Side-chain edits in a minibinder against an Oceanospirillaceae phasin domain

The site on the phasin domain-containing protein from Oceanospirillaceae posed a problem of mixed chemistry. Its helices displayed methionine, leucine and isoleucine among polar and charged residues, so a binder had to cover a long nonpolar surface while leaving nearby charges either paired or in contact with water. All structures and binding effects described here were computational predictions, not measurements.

Target sequence: MYDQMKDSMKPMMDMAEINKKTAEKLISLQSQYVSDFVSSSLSQMKALTEVKDPKAAIEAQIRYMKEIEAKASDIAQQEISALSEAKAQLTLLMEKTLEELGDKDYLAEVQKVMQGFAKK

Starting minibinder, 66 residues: MRKAMLEFIFKTWLPNAKALKASAVEAAVAAGFSPEKVEELAEKLERETKEDAERFKKEIDAIPNN

Folding the sequences together gives this model.
């Protein structure tokens, strides 16, 4: 009984570990994005104060805004990939759990078959 | 018993898988992905989750109760 509780708790703890690792990855991605965004925004503002031609300044700002949109899309794709990977890891964990706990039933079935085999 | 334990574990797995799907779709919406791309992602992840859930439930239901 106590060992059965421990066996069923391990998959639950493994699911929690997958969620924790995923949250850490998402936090890391967001931290990187915020840091890069602030740095790029400050660099862009400095570059604009040095530009004399108003037309060149407008063109530079448009390119910068497209770069920001692309970076946000790239980070979102990485977040989606991390979440999809976490979901795949939960599926693999469930497959493993079914195998391991099914093996305990399998051992009981093997014993029954072995008892029948011994009746010759 | 073991079947009951697997049912409990599956009932924990299912909402976790659904939450990860929902979070991925929310990330796509927040990033401004087109409605078409958001729908494509949502349909793909929902189909995968439903197929896995049906498979696991079928496997658990096939386990004898003793």
């Amino acid at each position: 009984m106590y060992d059965q509780m421990k066996d069923s708790m391990k998959p639950m703890m493994d699911m929690a570990e997958i969620n924790k690792k995923t949250a850490e990855k998402l936090i890391s991605l967001q931290s990187q994005y915020v840091s890069d965004f602030v740095s790029s925004s400050l660099s862009q503002m400095k570059a604009l104060t040095e530009v004399k031609d108003p037309k060149a300044a407008i063109e530079a700002q448009i390119r910068y805004m497209k770069e920001i949109e692309a970076k946000a899309s790239d980070i979102a794709q990485q977040e989606i990939s991390a979440l999809s990977e976490a979901k795949a890891q939960l599926t693999l964990l469930m497959e493993k759990t079914l195998e391991e706990l099914g093996d305990k039933d399998y051992l009981a079935e093997v014993q029954k078959v072995m008892q029948g085999f011994a009746k010759k | 018993m073991r079947k009951a334990m697997l049912e409990f574990i599956f009932k924990t797995w299912l909402p976790n898988a659904k939450a990860l799907k929902a979070s991925a779709v929310e990330a796509a919406v927040a990033a401004g992905f087109s409605p078409e791309k958001v729908e494509e992602l949502a349909e793909k992840l929902e189909r995968e989750t439903k197929e896995d859930a049906e498979r696991f439930k079928k496997e658990i239901d096939a386990i004898p109760n003793n």

The binder met the target with two helices and the loop between them. Each trial applied one edit to the working design, meaning the best binder up to that point, and was judged against it.

Trial 1, W13L, gave a large regression in predicted binding. In the binder's first helix, W13 had rested against target M15, L90, T91 and M94 and hydrogen-bonded to the backbone of L90. The leucine variant could not be placed reliably on the target. Leucine is smaller and has no side-chain donor, so it probably could replace neither function of the indole ring.

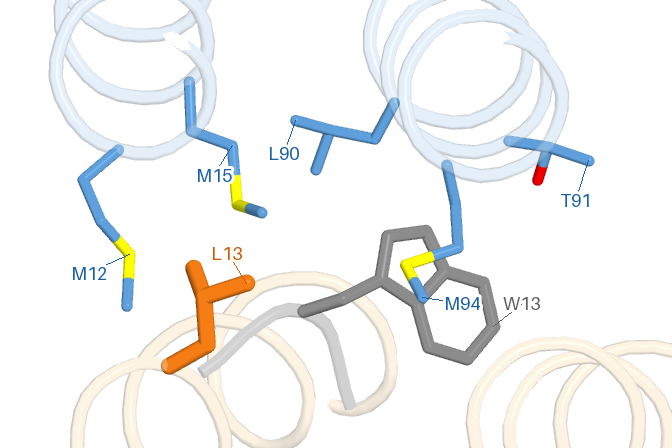
W13L overlaid on the earlier pose, with the old side chain in gray, the new one in orange and target M12, M15, L90, T91 and M94 in blue. Each close-up shows one of several predicted models, with close polar atoms joined by dashes; the text goes by what most predictions agree on, which may be fewer bonds.

In trial 2, introducing F56T sharply lowered the computed affinity. From the second helix, F56 had covered target T91, M94, E95 and L98, and with threonine no dependable complex emerged. A short, partly polar side chain presumably left much of this patch bare.

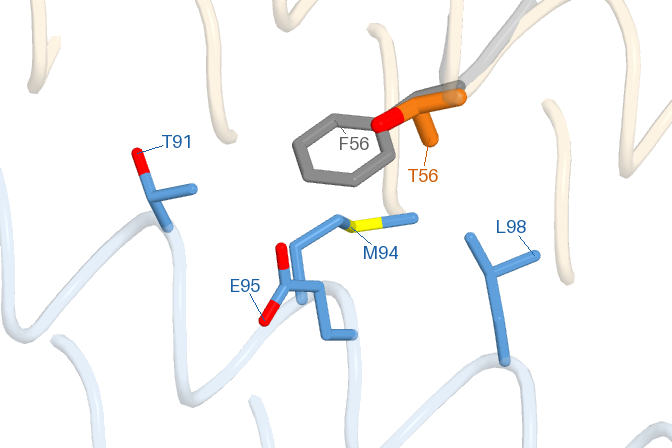
F56T overlaid on the earlier pose, beside target T91, M94, E95 and L98.

The F56L variant of trial 3 was expected to bind far more weakly than the working design. Its position on the target was also uncertain. Leucine kept the site nonpolar, which suggested that the size or flat shape of phenylalanine mattered as well as its hydrophobicity.

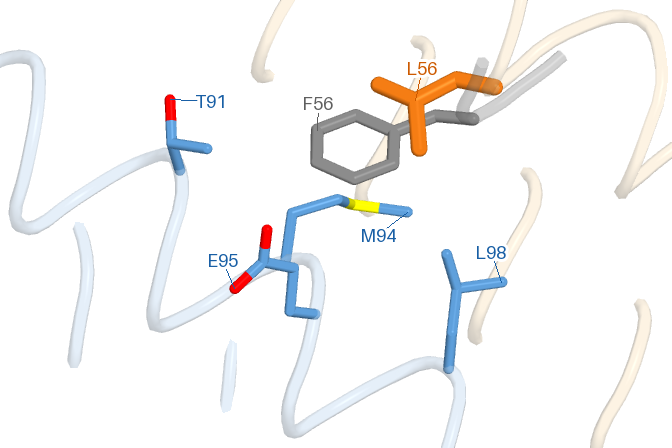
F56L overlaid on the earlier pose, beside target T91, M94, E95 and L98.

Trial 4, F56I, was a predicted regression, though less severe than the other two at this position. No trustworthy contacts were available to explain that difference. All three replacements were smaller and nonaromatic, consistent with a ring being better able to span the target surface from T91 to L98.

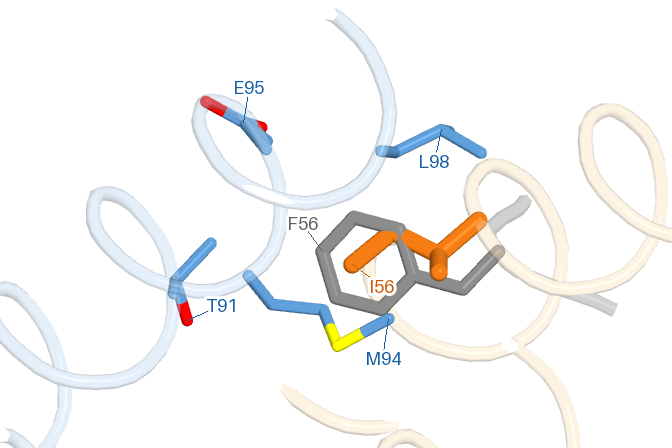
F56I with target T91, M94, E95 and L98.

Introducing D52S in trial 5 greatly reduced the modelled affinity. In the second helix, D52 had lain against target T91 and hydrogen-bonded to it, whereas the variant had no well-defined binding mode. Serine may have been too short to substitute, or the lost charge may have mattered within the binder.

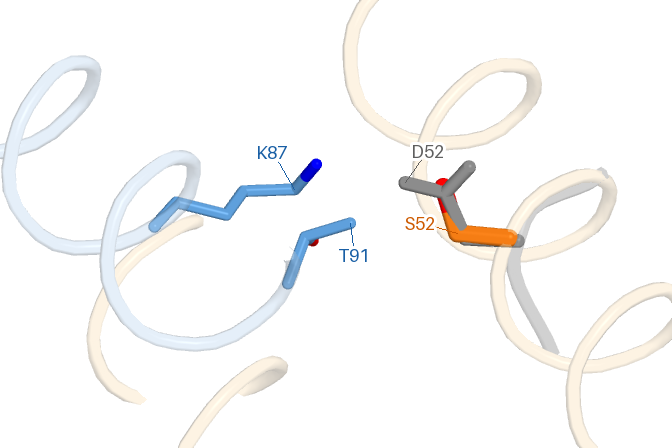
D52S overlaid on the earlier pose, near target K87 and T91.

The L41M variant of trial 6 was predicted to bind on par with the working design. L41, in the second helix, had sat against target I80, which methionine only grazed. Elsewhere, binder F10 gained contact with target M94, possibly offsetting the loss. The edit was not retained.

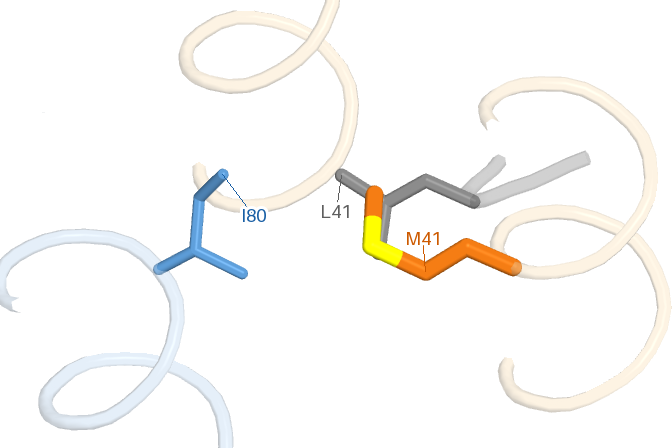
L41M with target I80.

Trial 7, I60M, produced a regression in computed binding. I60 had contacted target L98 from near the end of the second helix, and the variant's placement was unreliable. Flexible methionine may have fitted this leucine less well than the stiffer, branched isoleucine.

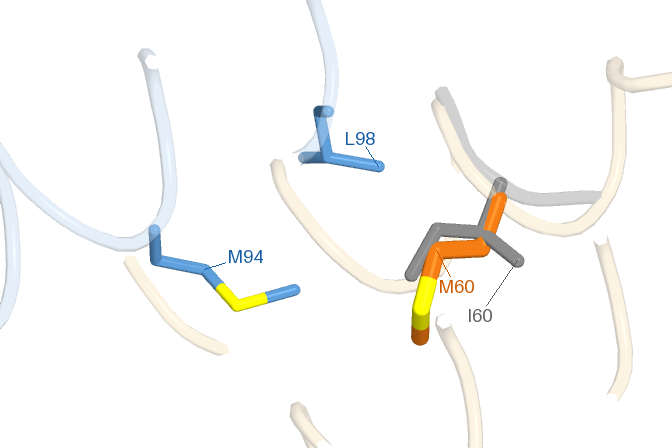
I60M with target M94 and L98.

In trial 8, R55P lowered the predicted affinity by a wide margin. R55 had lain along target E95 and formed a salt bridge with it, but no credible arrangement was found with proline. Proline removes both the charge and a backbone hydrogen-bond donor, so it probably also distorted the second helix next to binder F56. The starting sequence was still the working design.

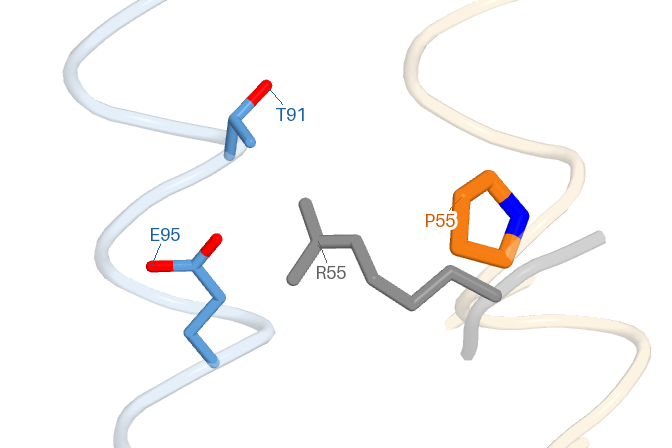
R55P with target T91 and E95.

The E59R variant of trial 9 was expected to bind more strongly than the working design. Glutamate at this second-helix position had contacted target L98. Arginine preserved that contact and added a salt bridge to target D103. Its long hydrocarbon stem and positive tip appeared to suit a leucine surrounded by acidic residues. E59R was carried forward.

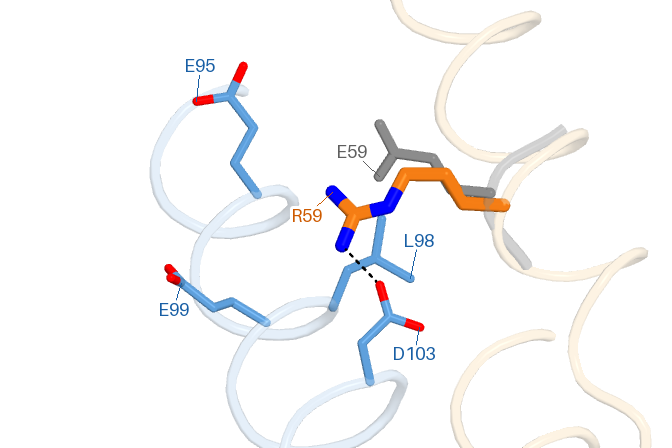
E59R with target E95, L98, E99 and D103.

Trial 10, I9L, brought essentially no change in predicted binding. From the first helix, I9 had touched target S8, P11 and M94. Leucine kept the latter two, lost S8 and reached M12, M15 and T97. The wider spread of contacts gave no evident advantage, suggesting that either isomer filled the space adequately, and I9 stayed.

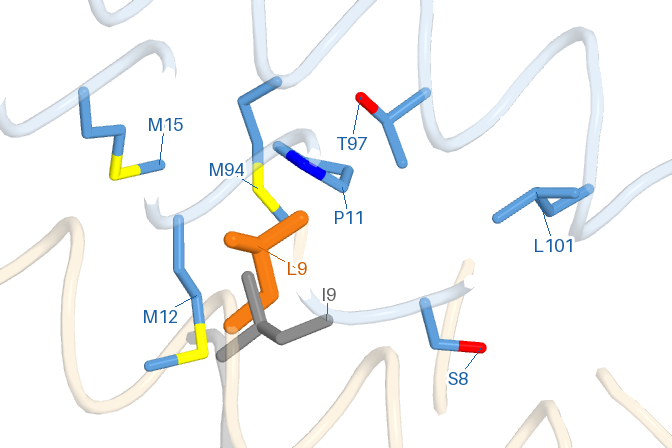
I9L with target S8, P11, M12, M15, M94, T97 and L101.

Introducing A31G in trial 11 raised the computed affinity. At the end of the first helix, alanine had only skimmed target A72 and A76, and glycine was similarly peripheral to those residues and S73. Binder F33, in the loop, lost its contact with target A76. These contacts did not explain the gain, although glycine might have eased the turn out of the helix. A31G joined E59R in the working design.

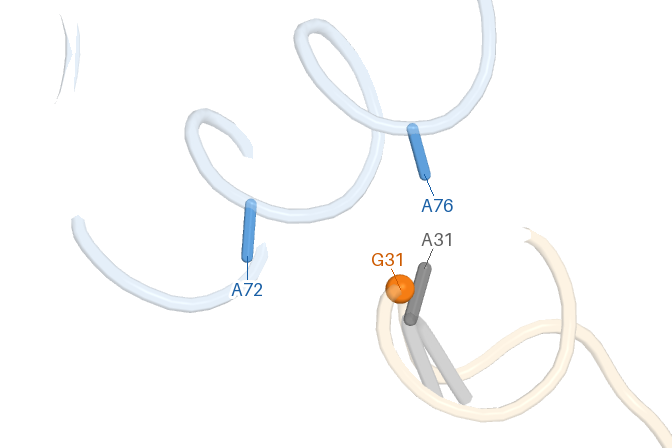
A31G with target A72 and A76.

The K21D variant of trial 12 was predicted to bind more tightly than the working design. In the first helix, K21 had been at the fringe of target K87, a like charge. Aspartate settled against K87 and formed a salt bridge, while binder A17 gained contact with the same lysine and the backbone of binder L45 hydrogen-bonded to it. In exchange, binder I9 and F33 lost contact with target S8 and S73, respectively, and binder W13 lost its hydrogen bond to the target L90 backbone. Replacing repulsion with attraction probably drew K87 between the binder helices and outweighed those losses. K21D was retained.

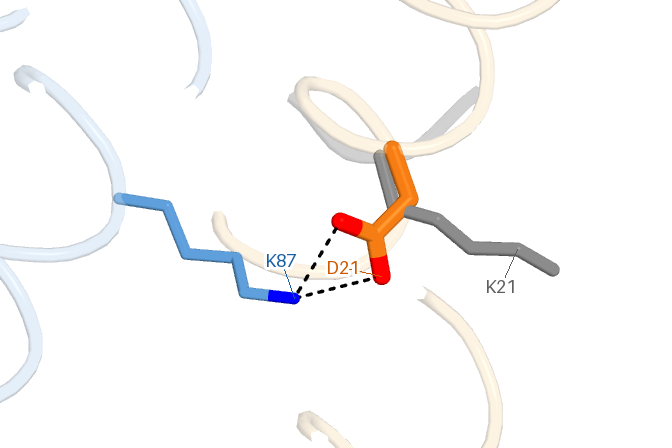
K21D with target K87.

Trial 13, D21W, was a regression in modelled binding. Tryptophan scarcely reached target K87, and the salt bridge disappeared along with that lysine's contacts to binder A17 and L45. Binder W13 regained its hydrogen bond to target L90, and binder D52 again touched and hydrogen-bonded to target T91, but these apparently did not compensate. Negative charge seemed more useful than bulk here, and D21 stayed.

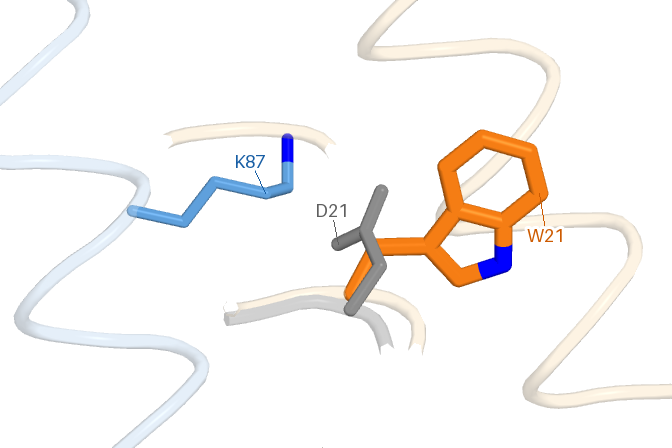
D21W with target K87.

Introducing A27V in trial 14 left the predicted affinity about the same. Alanine in the first helix had made only glancing contact with target A76, E79 and I80. Valine pressed against all three, and binder D52 gained contact with target T91. The added packing may have been offset by valine's lower helix propensity. The edit was not adopted.

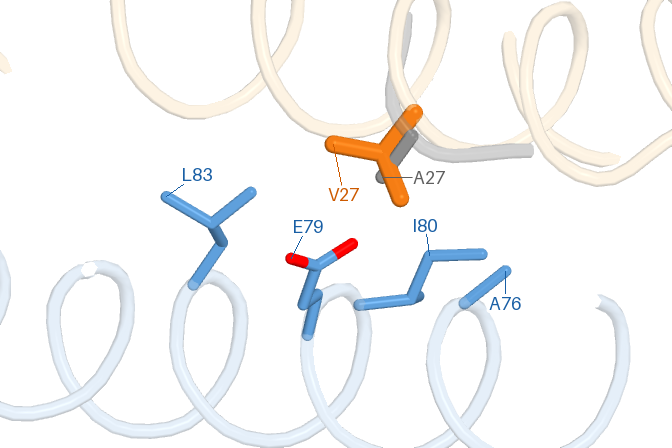
A27V with target A76, E79, I80 and L83.

The R55K variant of trial 15 was expected to bind about as well as the working design. Lysine maintained the salt bridge that arginine had made with target E95. Together with the proline result, this suggested that either long, positive, helix-compatible residue could serve. R55 was kept.

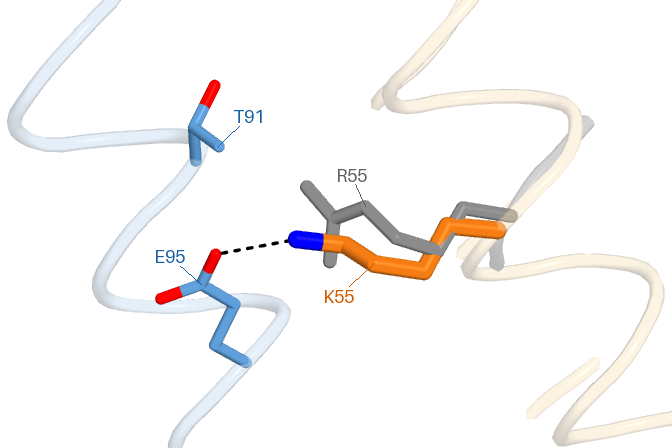
R55K with target T91 and E95.

Trial 16, T12I, made no appreciable difference to computed binding. Binder T12, in the first helix, had contacted target M12. Isoleucine reached both M12 and M15, and binder D52 gained contact with target T91. The contacts did not reveal why the extra nonpolar coverage brought no benefit, and threonine remained.

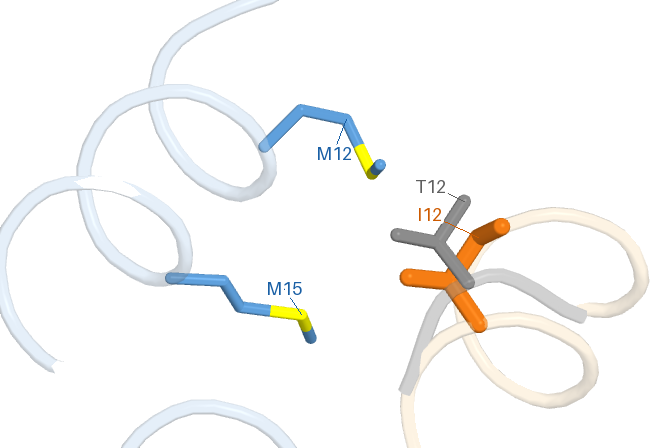
T12I with target M12 and M15.

The best design of the series was K21D+A31G+E59R, which had a confidently modelled interface and was predicted to bind far better than the starting design.

Final sequence: MRKAMLEFIFKTWLPNAKALDASAVEAAVAGGFSPEKVEELAEKLERETKEDAERFKKRIDAIPNN

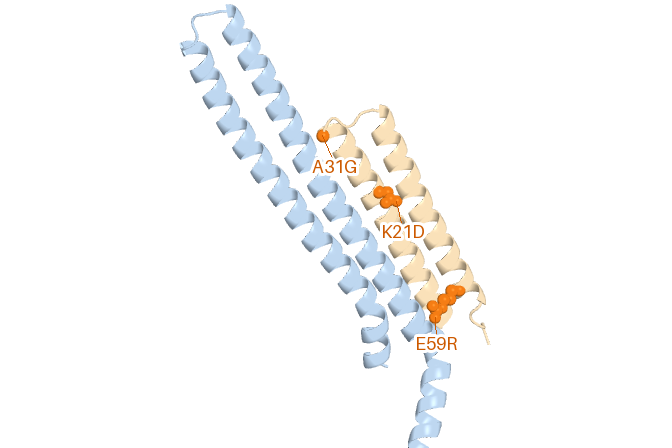
The whole final complex, with the target in pale blue, the binder in pale orange and the changes K21D, A31G and E59R as orange spheres.

Overall, the predictions favored a binder with two aromatic anchors, W13 and F56, over the target surface formed by M15, L90, T91, M94 and L98. Nonpolar binder residues extended that coverage, with L6 and I60 at target L98, I9 and F10 at M94, L20 at L90, and F33 and L41 at I80. Of these supporting residues, only I9, L41 and I60 were varied. Around this core, the predictions favored complementary charges: aspartate at position 21 alongside binder E48 for target K87, arginine or lysine at 55 for target E95, and arginine at 59 for target D103. Glycine was preferred to alanine at 31, for reasons the contacts left open.

The predictions argued against smaller, nonaromatic side chains at 13 and 56, proline at 55, methionine at 60, and lysine or tryptophan at 21. Serine at 52 was also disfavored in the starting design, although D52 no longer contacted target T91 in the final one. Additional nonpolar contact at positions 9, 12 and 27 was tolerated but offered no predicted gain.